# An antibody Fv against an Ada metal-binding domain protein

A helical tryptophan, with two glutamates a little further along the chain, was the most distinctive residue of this site. The target was a bacterial Ada DNA repair metal-binding domain-containing protein, and the binder was an antibody Fv. All structures and binding outcomes here were computational predictions, and none was measured.

Target sequence: MWKLLDAQGEPSLSREPGRLGGHRRSKVYGRLDCPAALLALSKGGYRQHRVFFIDEPTAISAGFRPCGRCMVAEYRQWNSENRKQETECSSYHH

Starting design: VH: EVQLVQSGAEVKKPGASVKVSCKASGYTSTRQVIHWVRQAPGQGLEWIGGILPAFGVPFYRRKFQGRVTMTADTSTSTVYMELSSLRSEDTAVYYCARPRLLYRLAFSYWGQGTLVTVSS VL: DVQVTQSPSSLSASVGDRVTITCRSSQSLLYDDGKNYLSWYLHKPGKAPQLLIYEGSNRASGVPDRFSGSGSGTDFTLTISSLQPEDFATYYCQQELNTRGTFGQGTKVEIK

Co-folded model of the target and the binder:
Amino acid sequence: MWKLLDAQGEPSLSREPGRLGGHRRSKVYGRLDCPAALLALSKGGYRQHRVFFIDEPTAISAGFRPCGRCMVAEYRQWNSENRKQETECSSYHH
Amino acid sequence: EVQLVQSGAEVKKPGASVKVSCKASGYTSTRQVIHWVRQAPGQGLEWIGGILPAFGVPFYRRKFQGRVTMTADTSTSTVYMELSSLRSEDTAVYYCARPRLLYRLAFSYWGQGTLVTVSS
Amino acid sequence: DVQVTQSPSSLSASVGDRVTITCRSSQSLLYDDGKNYLSWYLHKPGKAPQLLIYEGSNRASGVPDRFSGSGSGTDFTLTISSLQPEDFATYYCQQELNTRGTFGQGTKVEIK
């Protein structure tokens, strides 16, 4: 049995291992083999906040954003959407 | 402009099912979650669940697990919430809502609400 | 489980009054990004809820500046500096940490 986070951000037990990793304190998800995550794990401190998800829709629903290093396309879409939405009330300035 | 337009009021008998639609217009992201919230008479706001429409992946509050089904039709930009085995305490106004920012729960956009009345 | 509790359950006030409503969370809502994951809504019967404040203190677009949010961590306050006739409504806080969308029980602001 594997300990994962579900779509509501709650711990749950799964018969399948997680396909994505995350960091609970920064609310970032990424690939299990992310070089930045592996480096952070080797230094300590990071491991106590390490979480796992079955898939990307679960991580998104749990409120995690994509890692800017190992999920660049997803991160760019997230960043673009949040910047666009943040400036929506100033649409008169273009 | 983002707008959420819901289907009209429903009157149902106990034991029946109801299916409420929510059509999104204006800009939205494939990663945006559409949420459902209800308010029964004399009660506060209650989150029911949500769906990530582009993935077709729903998630439900445990209280509603087994009675609620959320689906999406991306070709019409419409999400649906179906609640089965209705009881009188399911009488409420049902809202769809979505955040302005991705992955957040601060709901900036709300549908107009759909009154569902369950009576014999 | 993250729970939020509002106080008071109801209050009576007159136009022009300053009104304060509090929300207490069972867990800190302040995360590593420096944001407080707490929002405030206004709700009138027959109308959709309206987002007033997000991230603890940020006014949503189109919300009058008489509405302000303050606090951090576990204790938050919504203040209406000078109550207007359209402000008689029920107010809700909501924790934003996860998709459960936990709302407070509501505070009804009634005309005196």
């Amino acid at each position: 049995m594997w300990k994962l986070l579900d779509a509501q951000g709650e711990p749950s037990l799964s018969r399948e291992p997680g396909r994505l990793g995350g960091h609970r304190r920064s609310k970032v998800y990424g690939r299990l083999d992310c070089p930045a995550a592996l480096l952070a794990l080797s230094k300590g401190g990071y491991r106590q906040h390490r979480v796992f998800f079955i898939d990307e829709p679960t991580a998104i629903s749990a409120g995690f954003r994509p890692c800017g290093r190992c999920m660049v396309a997803e991160y760019r879409q997230w960043n673009s959407e949040n910047r666009k939405q943040e400036t929506e009330c100033s649409s008169y300035h273009h | 402009e983002v707008q959420l337009v819901q289907s009209g009021a429903e009157v149902k008998k106990p034991g029946a099912s109801v299916k409420v639609s929510c059509k999104a217009s204006g800009y939205t992201s494939t990663r945006q979650v559409i949420h459902w919230v209800r308010q029964a008479p004399g009660q506060g706001l209650e989150w029911i669940g949500g769906i990530l429409p582009a993935f077709g992946v729903p998630f439900y509050r445990r209280k509603f697990q087994g009675r609620v089904t959320m689906t999406a039709d991306t070709s019409t930009s419409t999400v649906y919430m179906e609640l089965s085995s209705l009881r009188s305490e399911d009488t409420a106004v049902y809202y769809c809502a979505r955040p302005r920012l991705l992955y957040r729960l601060a709901f900036s956009y709300w549908g107009q609400g759909t009154l569902v009345t369950v009576s014999s | 489980d993250v729970q939020v509790t509002q106080s008071p359950s109801s209050l009576s006030a007159s136009v022009g009054d300053r009104v304060t409503i509090t929300c207490r969370s069972s867990q800190s809502l302040l995360y590593d990004d420096g944001k407080n994951y707490l929002s405030w809504y206004l709700h009138k019967p027959g109308k959709a809820p309206q987002l007033l404040i997000y991230e603890g203190s940020n006014r949503a677009s189109g919300v009058p500046d008489r509405f302000s949010g303050s606090g951090s961590g576990t204790d938050f306050t919504l203040t209406i500096s000078s109550l207007q006739p359209e402000d008689f409504a029920t107010y809700y806080c909501q924790q934003e940490l996860n998709t459960r969308g936990t709302f407070g029980q509501g505070t009804k602001v009634e005309i005196k």

Numbering runs sequentially along each chain, without an antibody scheme. Binder residues are marked heavy-chain or light-chain, and all others, such as that tryptophan, Trp78, belong to the target. Each candidate was made from and compared with the working design, the best one up to that point.

## The loops around the edge of the site

The first candidate put isoleucine in place of heavy-chain Phe55, tyrosine in place of heavy-chain Arg100 and histidine in place of light-chain Thr99. The complex was predicted to form less readily. Heavy-chain Phe55 had covered Pro57 and Ile60, light-chain Thr99 had touched Ser61 and hydrogen-bonded to the Ala7 backbone, and heavy-chain Arg100 had lacked a steady partner. The variant could not be placed reliably, and no single mutation could be blamed.

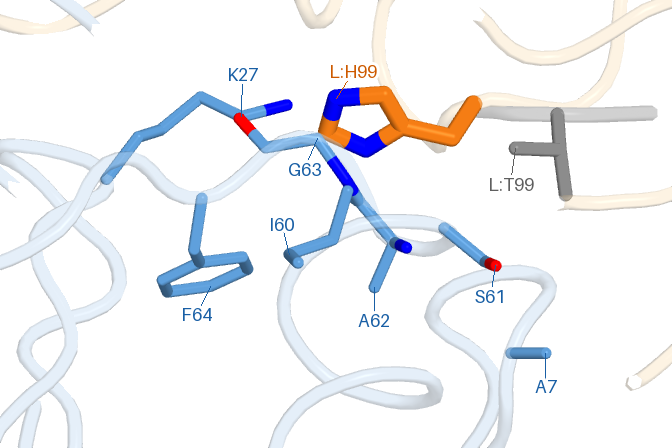
Histidine in place of light-chain Thr99 near target Ala7 and Ser61, with the old side chain gray, the new one orange and target residues blue. The close-ups each come from a single predicted structure, whose polar contacts are dashed; the text counts only contacts that most of the models share.

With tyrosine in place of heavy-chain Arg31 and alanine in place of light-chain Arg100, predicted binding deteriorated. The heavy-chain arginine had paired with Glu56 and hydrogen-bonded to Gln77, while the light-chain one had done likewise with Glu10 and Gln8. Removing two salt bridges was a plausible cause, though no dependable structure emerged.

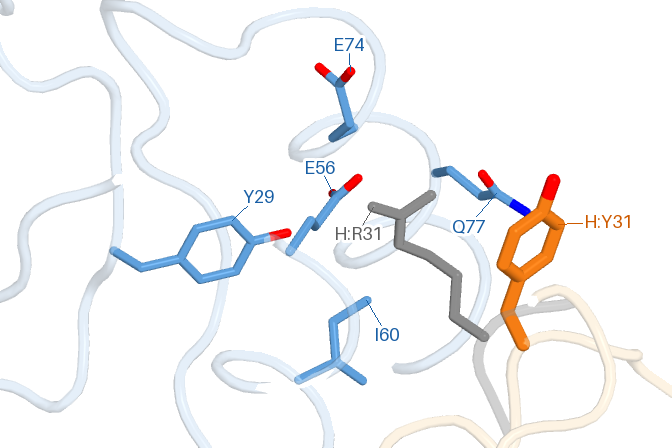
Tyrosine in place of heavy-chain Arg31, near target Glu56 and Gln77.

Introducing valine in place of heavy-chain Phe55, phenylalanine in place of heavy-chain Arg100 and glutamine in place of light-chain Tyr37 decreased the computed affinity. Light-chain Tyr37 had only grazed Lys27, so the most substantial contact at stake was again the ring over Pro57 and Ile60. Valine may have been too short to cover them, but the binding geometry was unresolved.

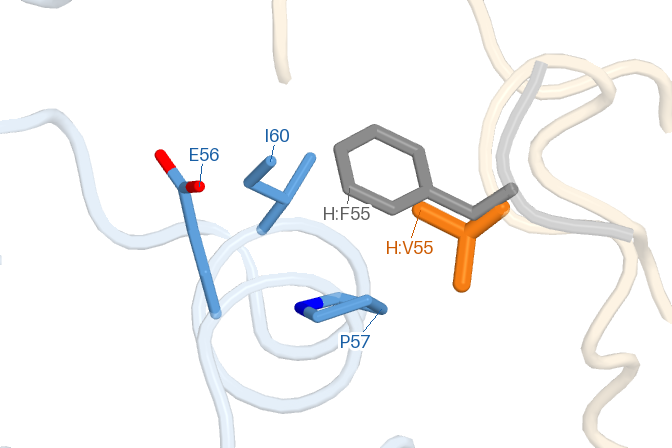
Valine in place of heavy-chain Phe55, beside target Glu56, Pro57 and Ile60.

Glutamate in place of light-chain Asp32 was detrimental to modelled binding. The aspartate had lain against Arg25 in a salt bridge. Glutamate kept the charge and added one methylene, which suggested that reach mattered here, although the variant had no trustworthy placement to confirm it.

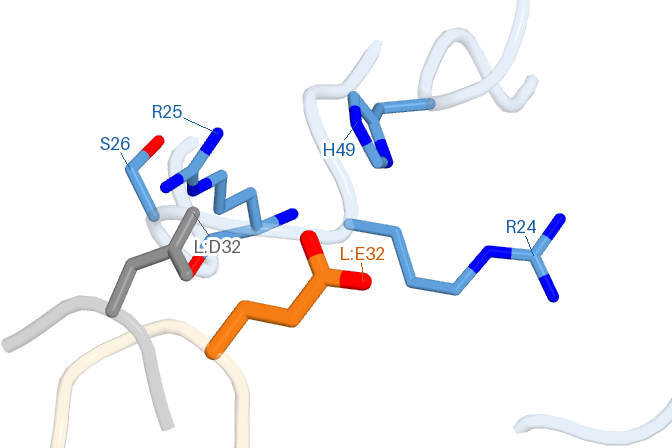
Glutamate in place of light-chain Asp32, near target Arg24 and Arg25.

For lysine in place of heavy-chain Tyr27 and tyrosine in place of heavy-chain Thr30, binding was expected to fall. Heavy-chain Tyr27 had rested on Glu81 and hydrogen-bonded to it, while heavy-chain Thr30 had scarcely reached Gln77. Lysine could in principle have paired with Glu81, but no well-defined complex supported that idea.

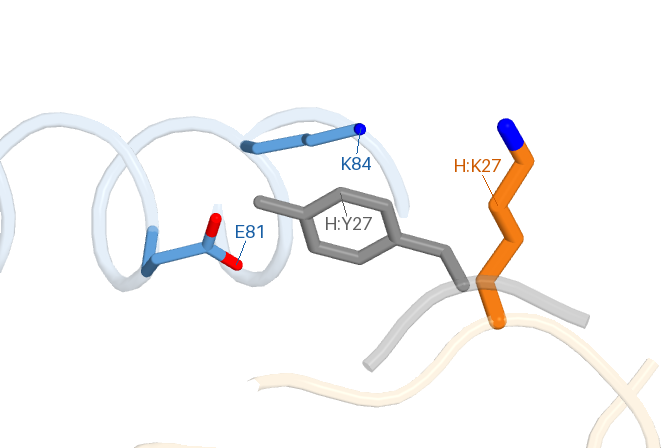
Lysine in place of heavy-chain Tyr27, near target Glu81 and Lys84.

With histidine in place of heavy-chain Leu52 and phenylalanine in place of heavy-chain Tyr103, the modelled complex formed less readily. The leucine had sat on Pro57 and Ile60, and the tyrosine against Phe64 and Trp78. Either a polar ring on a nonpolar patch or the missing hydroxyl could have been responsible, and the uncertain structure did not distinguish them.

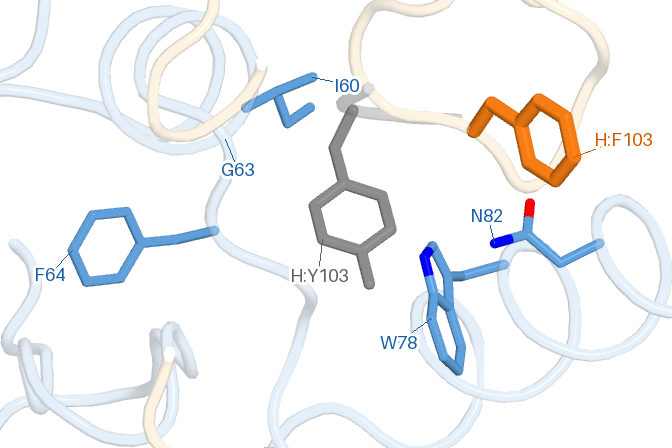
Phenylalanine in place of heavy-chain Tyr103, near target Phe64 and Trp78.

For the candidate with phenylalanine in place of light-chain Tyr31 and tyrosine in place of light-chain Arg100, predicted binding worsened. Light-chain Tyr31 had leaned on Lys27, as phenylalanine might also do, whereas tyrosine could not reproduce the arginine's salt bridge to Glu10. Without a reliable structure the cause stayed open. The starting sequence remained the working design.

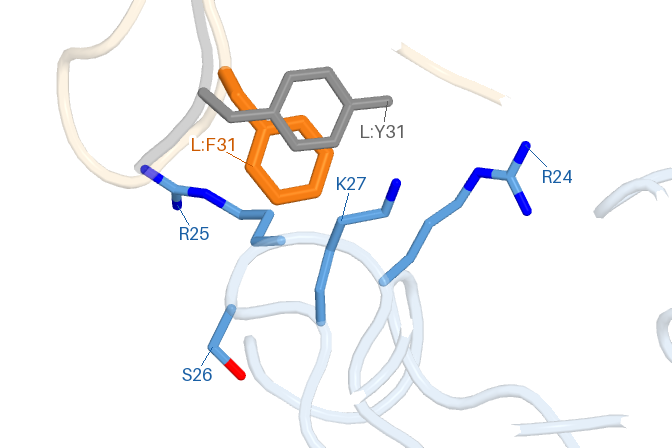
Phenylalanine in place of light-chain Tyr31, near target Arg25 and Lys27.

## The heavy chain along the Trp78 helix

Introducing lysine in place of heavy-chain Leu102 greatly increased predicted affinity, and this became the working design. The leucine had packed against Trp78 and Glu81, with a backbone hydrogen bond to Asn82. Lysine instead formed a salt bridge with Glu86, and the antibody shifted. Heavy-chain Val33, Phe55 and Leu101 gained contacts with Ser61, Glu56 and Trp78, respectively. Heavy-chain Tyr103 left Trp78, and hydrogen bonds from heavy-chain Tyr27 to Glu81 and heavy-chain Tyr60 to Gln8 disappeared. The benefit probably reflected the whole rearrangement as well as the new charge pair.

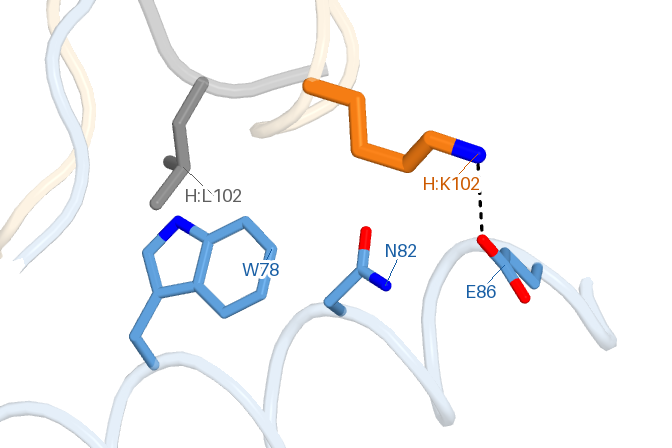
Lysine in place of heavy-chain Leu102, with target Trp78, Asn82 and Glu86.

Tyrosine in place of heavy-chain Gln32, together with phenylalanine in place of heavy-chain Leu105, was strongly detrimental to computed binding. The tyrosine traded glutamine's hydrogen bond to Gln85 for one to Glu81. The phenylalanine reached Ala62 and Gly63, where leucine had made no lasting contact. The antibody moved again, and heavy-chain Arg31 lost Tyr29 and Gln77 while heavy-chain Tyr27 lost Lys84. These losses may have outweighed the new contacts.

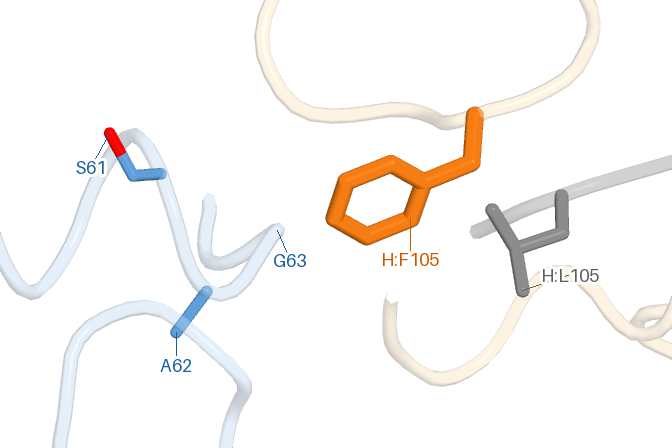
Phenylalanine in place of heavy-chain Leu105, beside target Ser61, Ala62 and Gly63.

## The polar contacts of both chains

For glycine in place of light-chain Asp32, glutamine in place of light-chain Asn98 and valine in place of light-chain Arg100, binding was expected to fall sharply. In this working design the aspartate had paired with Arg24, while the asparagine and arginine had both held Glu10. No clear binding arrangement was found, plausibly because two salt bridges were removed at once.

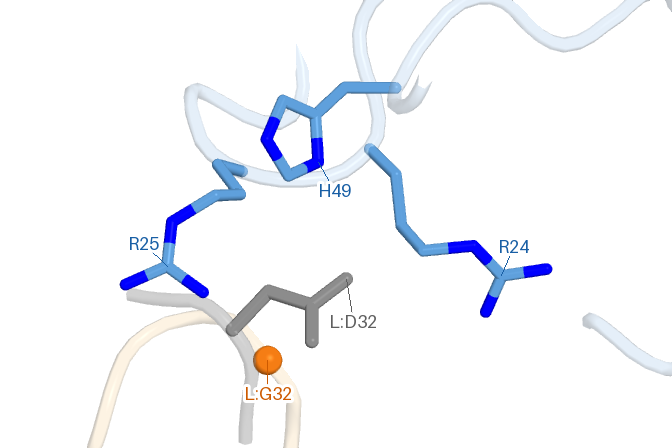
Glycine in place of light-chain Asp32, near target Arg24 and Arg25.

With glutamate in place of both heavy-chain Arg104 and light-chain Asp32, and serine in place of light-chain Thr99, the complex was predicted to form far less readily. The arginine had sat near the like-charged Lys27 but had also hydrogen-bonded to the Ala62 backbone, and the threonine had contacted Ala7 and Gln8. Any relief of repulsion may have been offset by losing the arginine's bond or lengthening the light-chain acid. The structure was too uncertain to say.

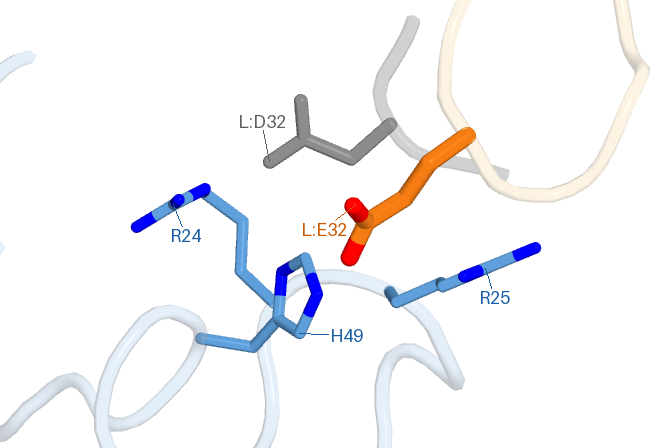
Glutamate in place of light-chain Asp32, with target Arg24, Arg25 and His49.

For tyrosine in place of heavy-chain Gln32 alone, predicted binding deteriorated severely. The glutamine had hydrogen-bonded to Gln85, and the variant found no settled position. The larger ring apparently did not suit the arrangement adopted by this working design, which stayed unchanged.

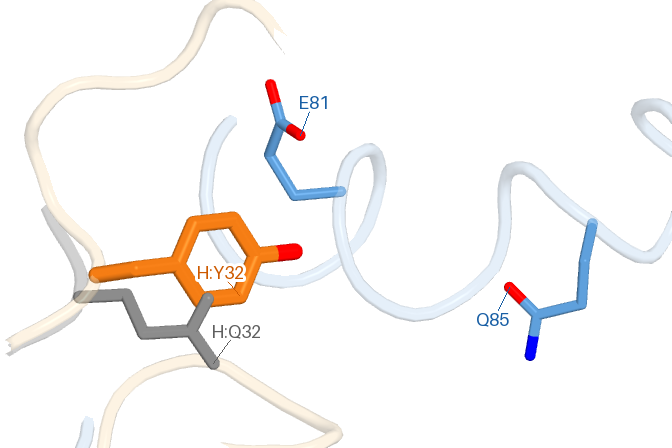
Tyrosine in place of heavy-chain Gln32, near target Glu81 and Gln85.

## The surface from Pro57 to Trp78 and its borders

Introducing phenylalanine in place of both heavy-chain Val57 and heavy-chain Leu105, with leucine in place of heavy-chain Lys102, greatly increased computed affinity. All three mutations were carried forward. Heavy-chain Phe57 extended valine's contact with Pro57 to Ala7 and Thr58, and heavy-chain Phe105 lay over Ala62 and Gly63, small residues that can let a ring approach the backbone. The restored leucine gave up Glu86 and returned to Trp78, Glu81 and Asn82 as the antibody shifted. Only the two phenylalanines now differed from the start, so together they accounted for the advantage over it, probably by burying more surface.

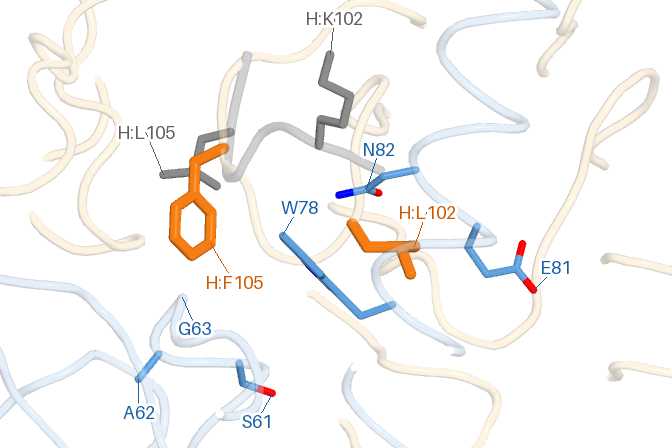
Leucine in place of heavy-chain Lys102 and phenylalanine in place of heavy-chain Leu105, with target Ala62, Gly63, Trp78, Glu81 and Asn82.

Serine in place of heavy-chain Tyr103 was highly detrimental to predicted binding. The tyrosine had nestled among Ile60, Arg65, Pro66 and Trp78. Serine offered a hydroxyl without the ring and presumably left that space unfilled, and no convincing complex was obtained.

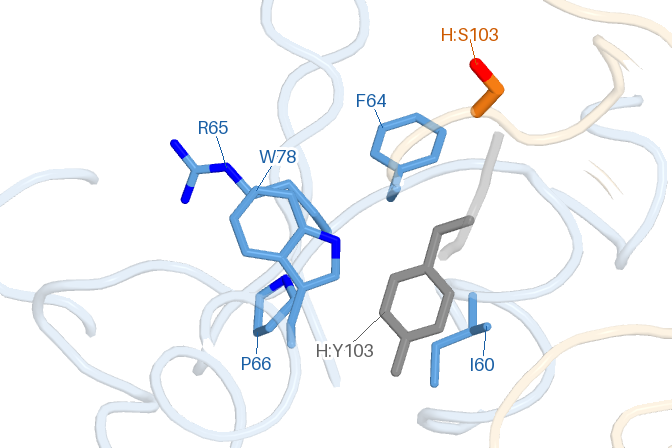
Serine in place of heavy-chain Tyr103, among target Ile60, Arg65, Pro66 and Trp78.

For tyrosine in place of both heavy-chain Gln32 and light-chain Leu30, binding was expected to rise, and the pair joined the working design. The glutamine had by now no steady partner, whereas heavy-chain Tyr32 lay against Glu81 and hydrogen-bonded to it. Light-chain Tyr30 made a backbone hydrogen bond to Arg25, which the leucine had merely brushed. The same heavy-chain mutation had been harmful earlier, perhaps because it then cost a bond to Gln85. Neither tyrosine was tested alone in this setting.

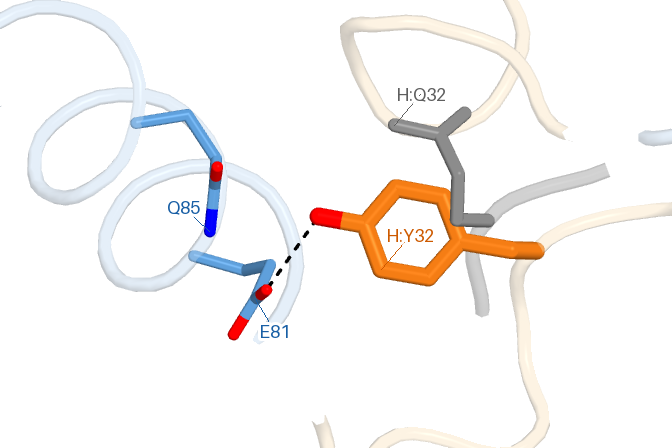
Tyrosine in place of heavy-chain Gln32, beside target Glu81 and Gln85.

With tyrosine in place of heavy-chain Leu101 and arginine in place of light-chain Tyr31, the modelled complex formed about as readily, and neither mutation was kept. The new tyrosine touched Asn82, Gln85 and Glu86 just as leucine had. The arginine lost the contact with Lys27 and stayed against Arg25 despite their like charges. Both positions seemed tolerant, though opposing effects could have cancelled.

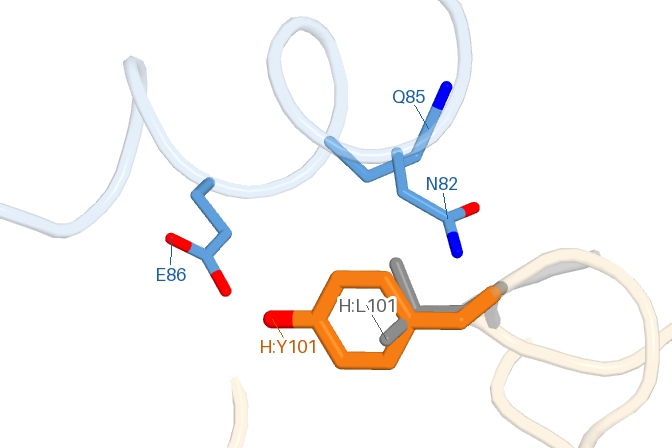
Tyrosine in place of heavy-chain Leu101, near target Asn82, Gln85 and Glu86.

For phenylalanine in place of heavy-chain Arg31, tyrosine in place of heavy-chain Phe55 and asparagine in place of heavy-chain Leu102, predicted binding deteriorated greatly. Heavy-chain Phe31 touched Gln77 but could not pair with Glu56. Heavy-chain Tyr55 hydrogen-bonded to Glu56 and left Ile60, while heavy-chain Asn102 hydrogen-bonded to Trp78 and Asn82 and left Glu81. The added hydrogen bonds apparently did not repay the lost salt bridge and packing.

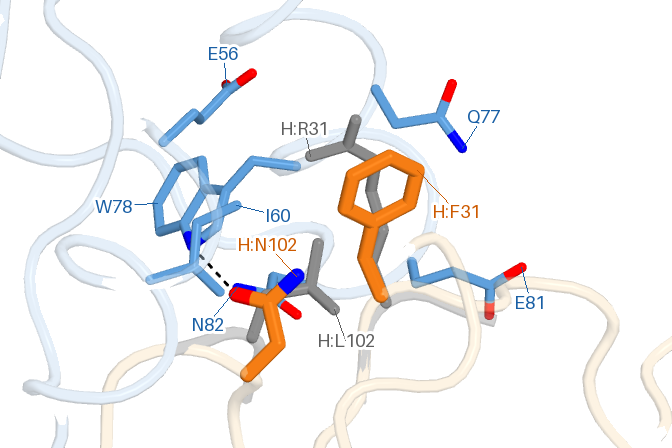
Asparagine in place of heavy-chain Leu102 and phenylalanine in place of heavy-chain Arg31, with target Glu56, Gln77, Trp78 and Asn82.

Introducing isoleucine in place of heavy-chain Leu102, phenylalanine in place of light-chain Tyr30 and serine in place of light-chain Arg100 left computed affinity about unchanged, and the working design stood. Isoleucine reproduced leucine's contacts, while phenylalanine hardly reached Arg25. Serine replaced the salt bridge to Glu10 with a hydrogen bond, suggesting that a neutral polar partner could suffice there.

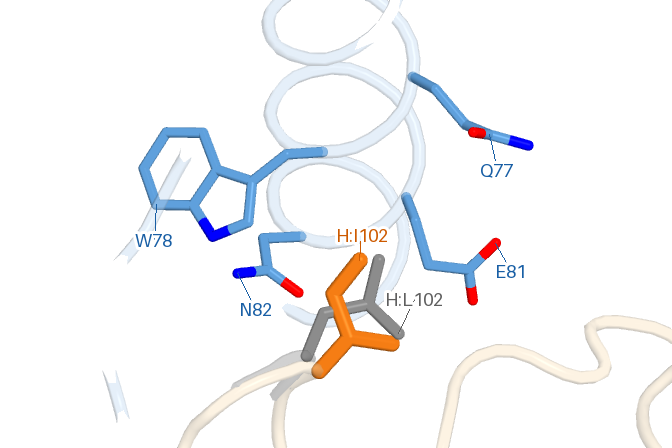
Isoleucine in place of heavy-chain Leu102, near target Trp78, Glu81 and Asn82.

## The whole interface

The best design overall was predicted to bind far better than the start. It differed by heavy-chain Tyr32, Phe57 and Phe105 and light-chain Tyr30.

Final design: VH: EVQLVQSGAEVKKPGASVKVSCKASGYTSTRYVIHWVRQAPGQGLEWIGGILPAFGFPFYRRKFQGRVTMTADTSTSTVYMELSSLRSEDTAVYYCARPRLLYRFAFSYWGQGTLVTVSS VL: DVQVTQSPSSLSASVGDRVTITCRSSQSLYYDDGKNYLSWYLHKPGKAPQLLIYEGSNRASGVPDRFSGSGSGTDFTLTISSLQPEDFATYYCQQELNTRGTFGQGTKVEIK

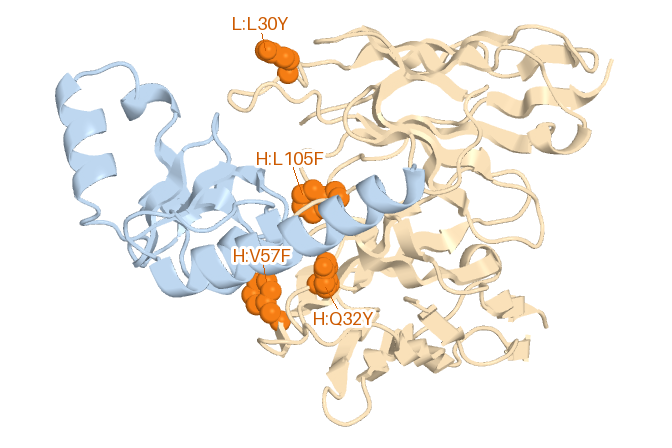
The final complex, with the target pale blue, the binder pale orange and side chains that differ from the start as orange spheres.

The predictions favored broad aromatic coverage of the target's nonpolar surface. Heavy-chain Tyr103 between Ile60 and Trp78 had the clearest individual support, and heavy-chain Phe57 and Phe105 helped as a pair. Heavy-chain Leu52 and Phe55 over Pro57 and Ile60, and heavy-chain Arg31 opposite Glu56, appeared worth keeping, though they were only changed alongside other residues. Heavy-chain position 102 suited leucine or isoleucine against Trp78, while lysine was favored in a different arrangement that reached Glu86.

At the edges, the predictions favored aspartate at light-chain position 32 beside Arg24 and Arg25, and arginine or serine at light-chain position 100 facing Glu10. They argued against lengthening that aspartate, removing the ring of heavy-chain Tyr103, or trading nonpolar packing for extra hydrogen bonds. Heavy-chain Tyr32 against Glu81 was favored only in the company of light-chain Tyr30 and both added phenylalanines, and was a choice to avoid in the designs carrying heavy-chain Lys102.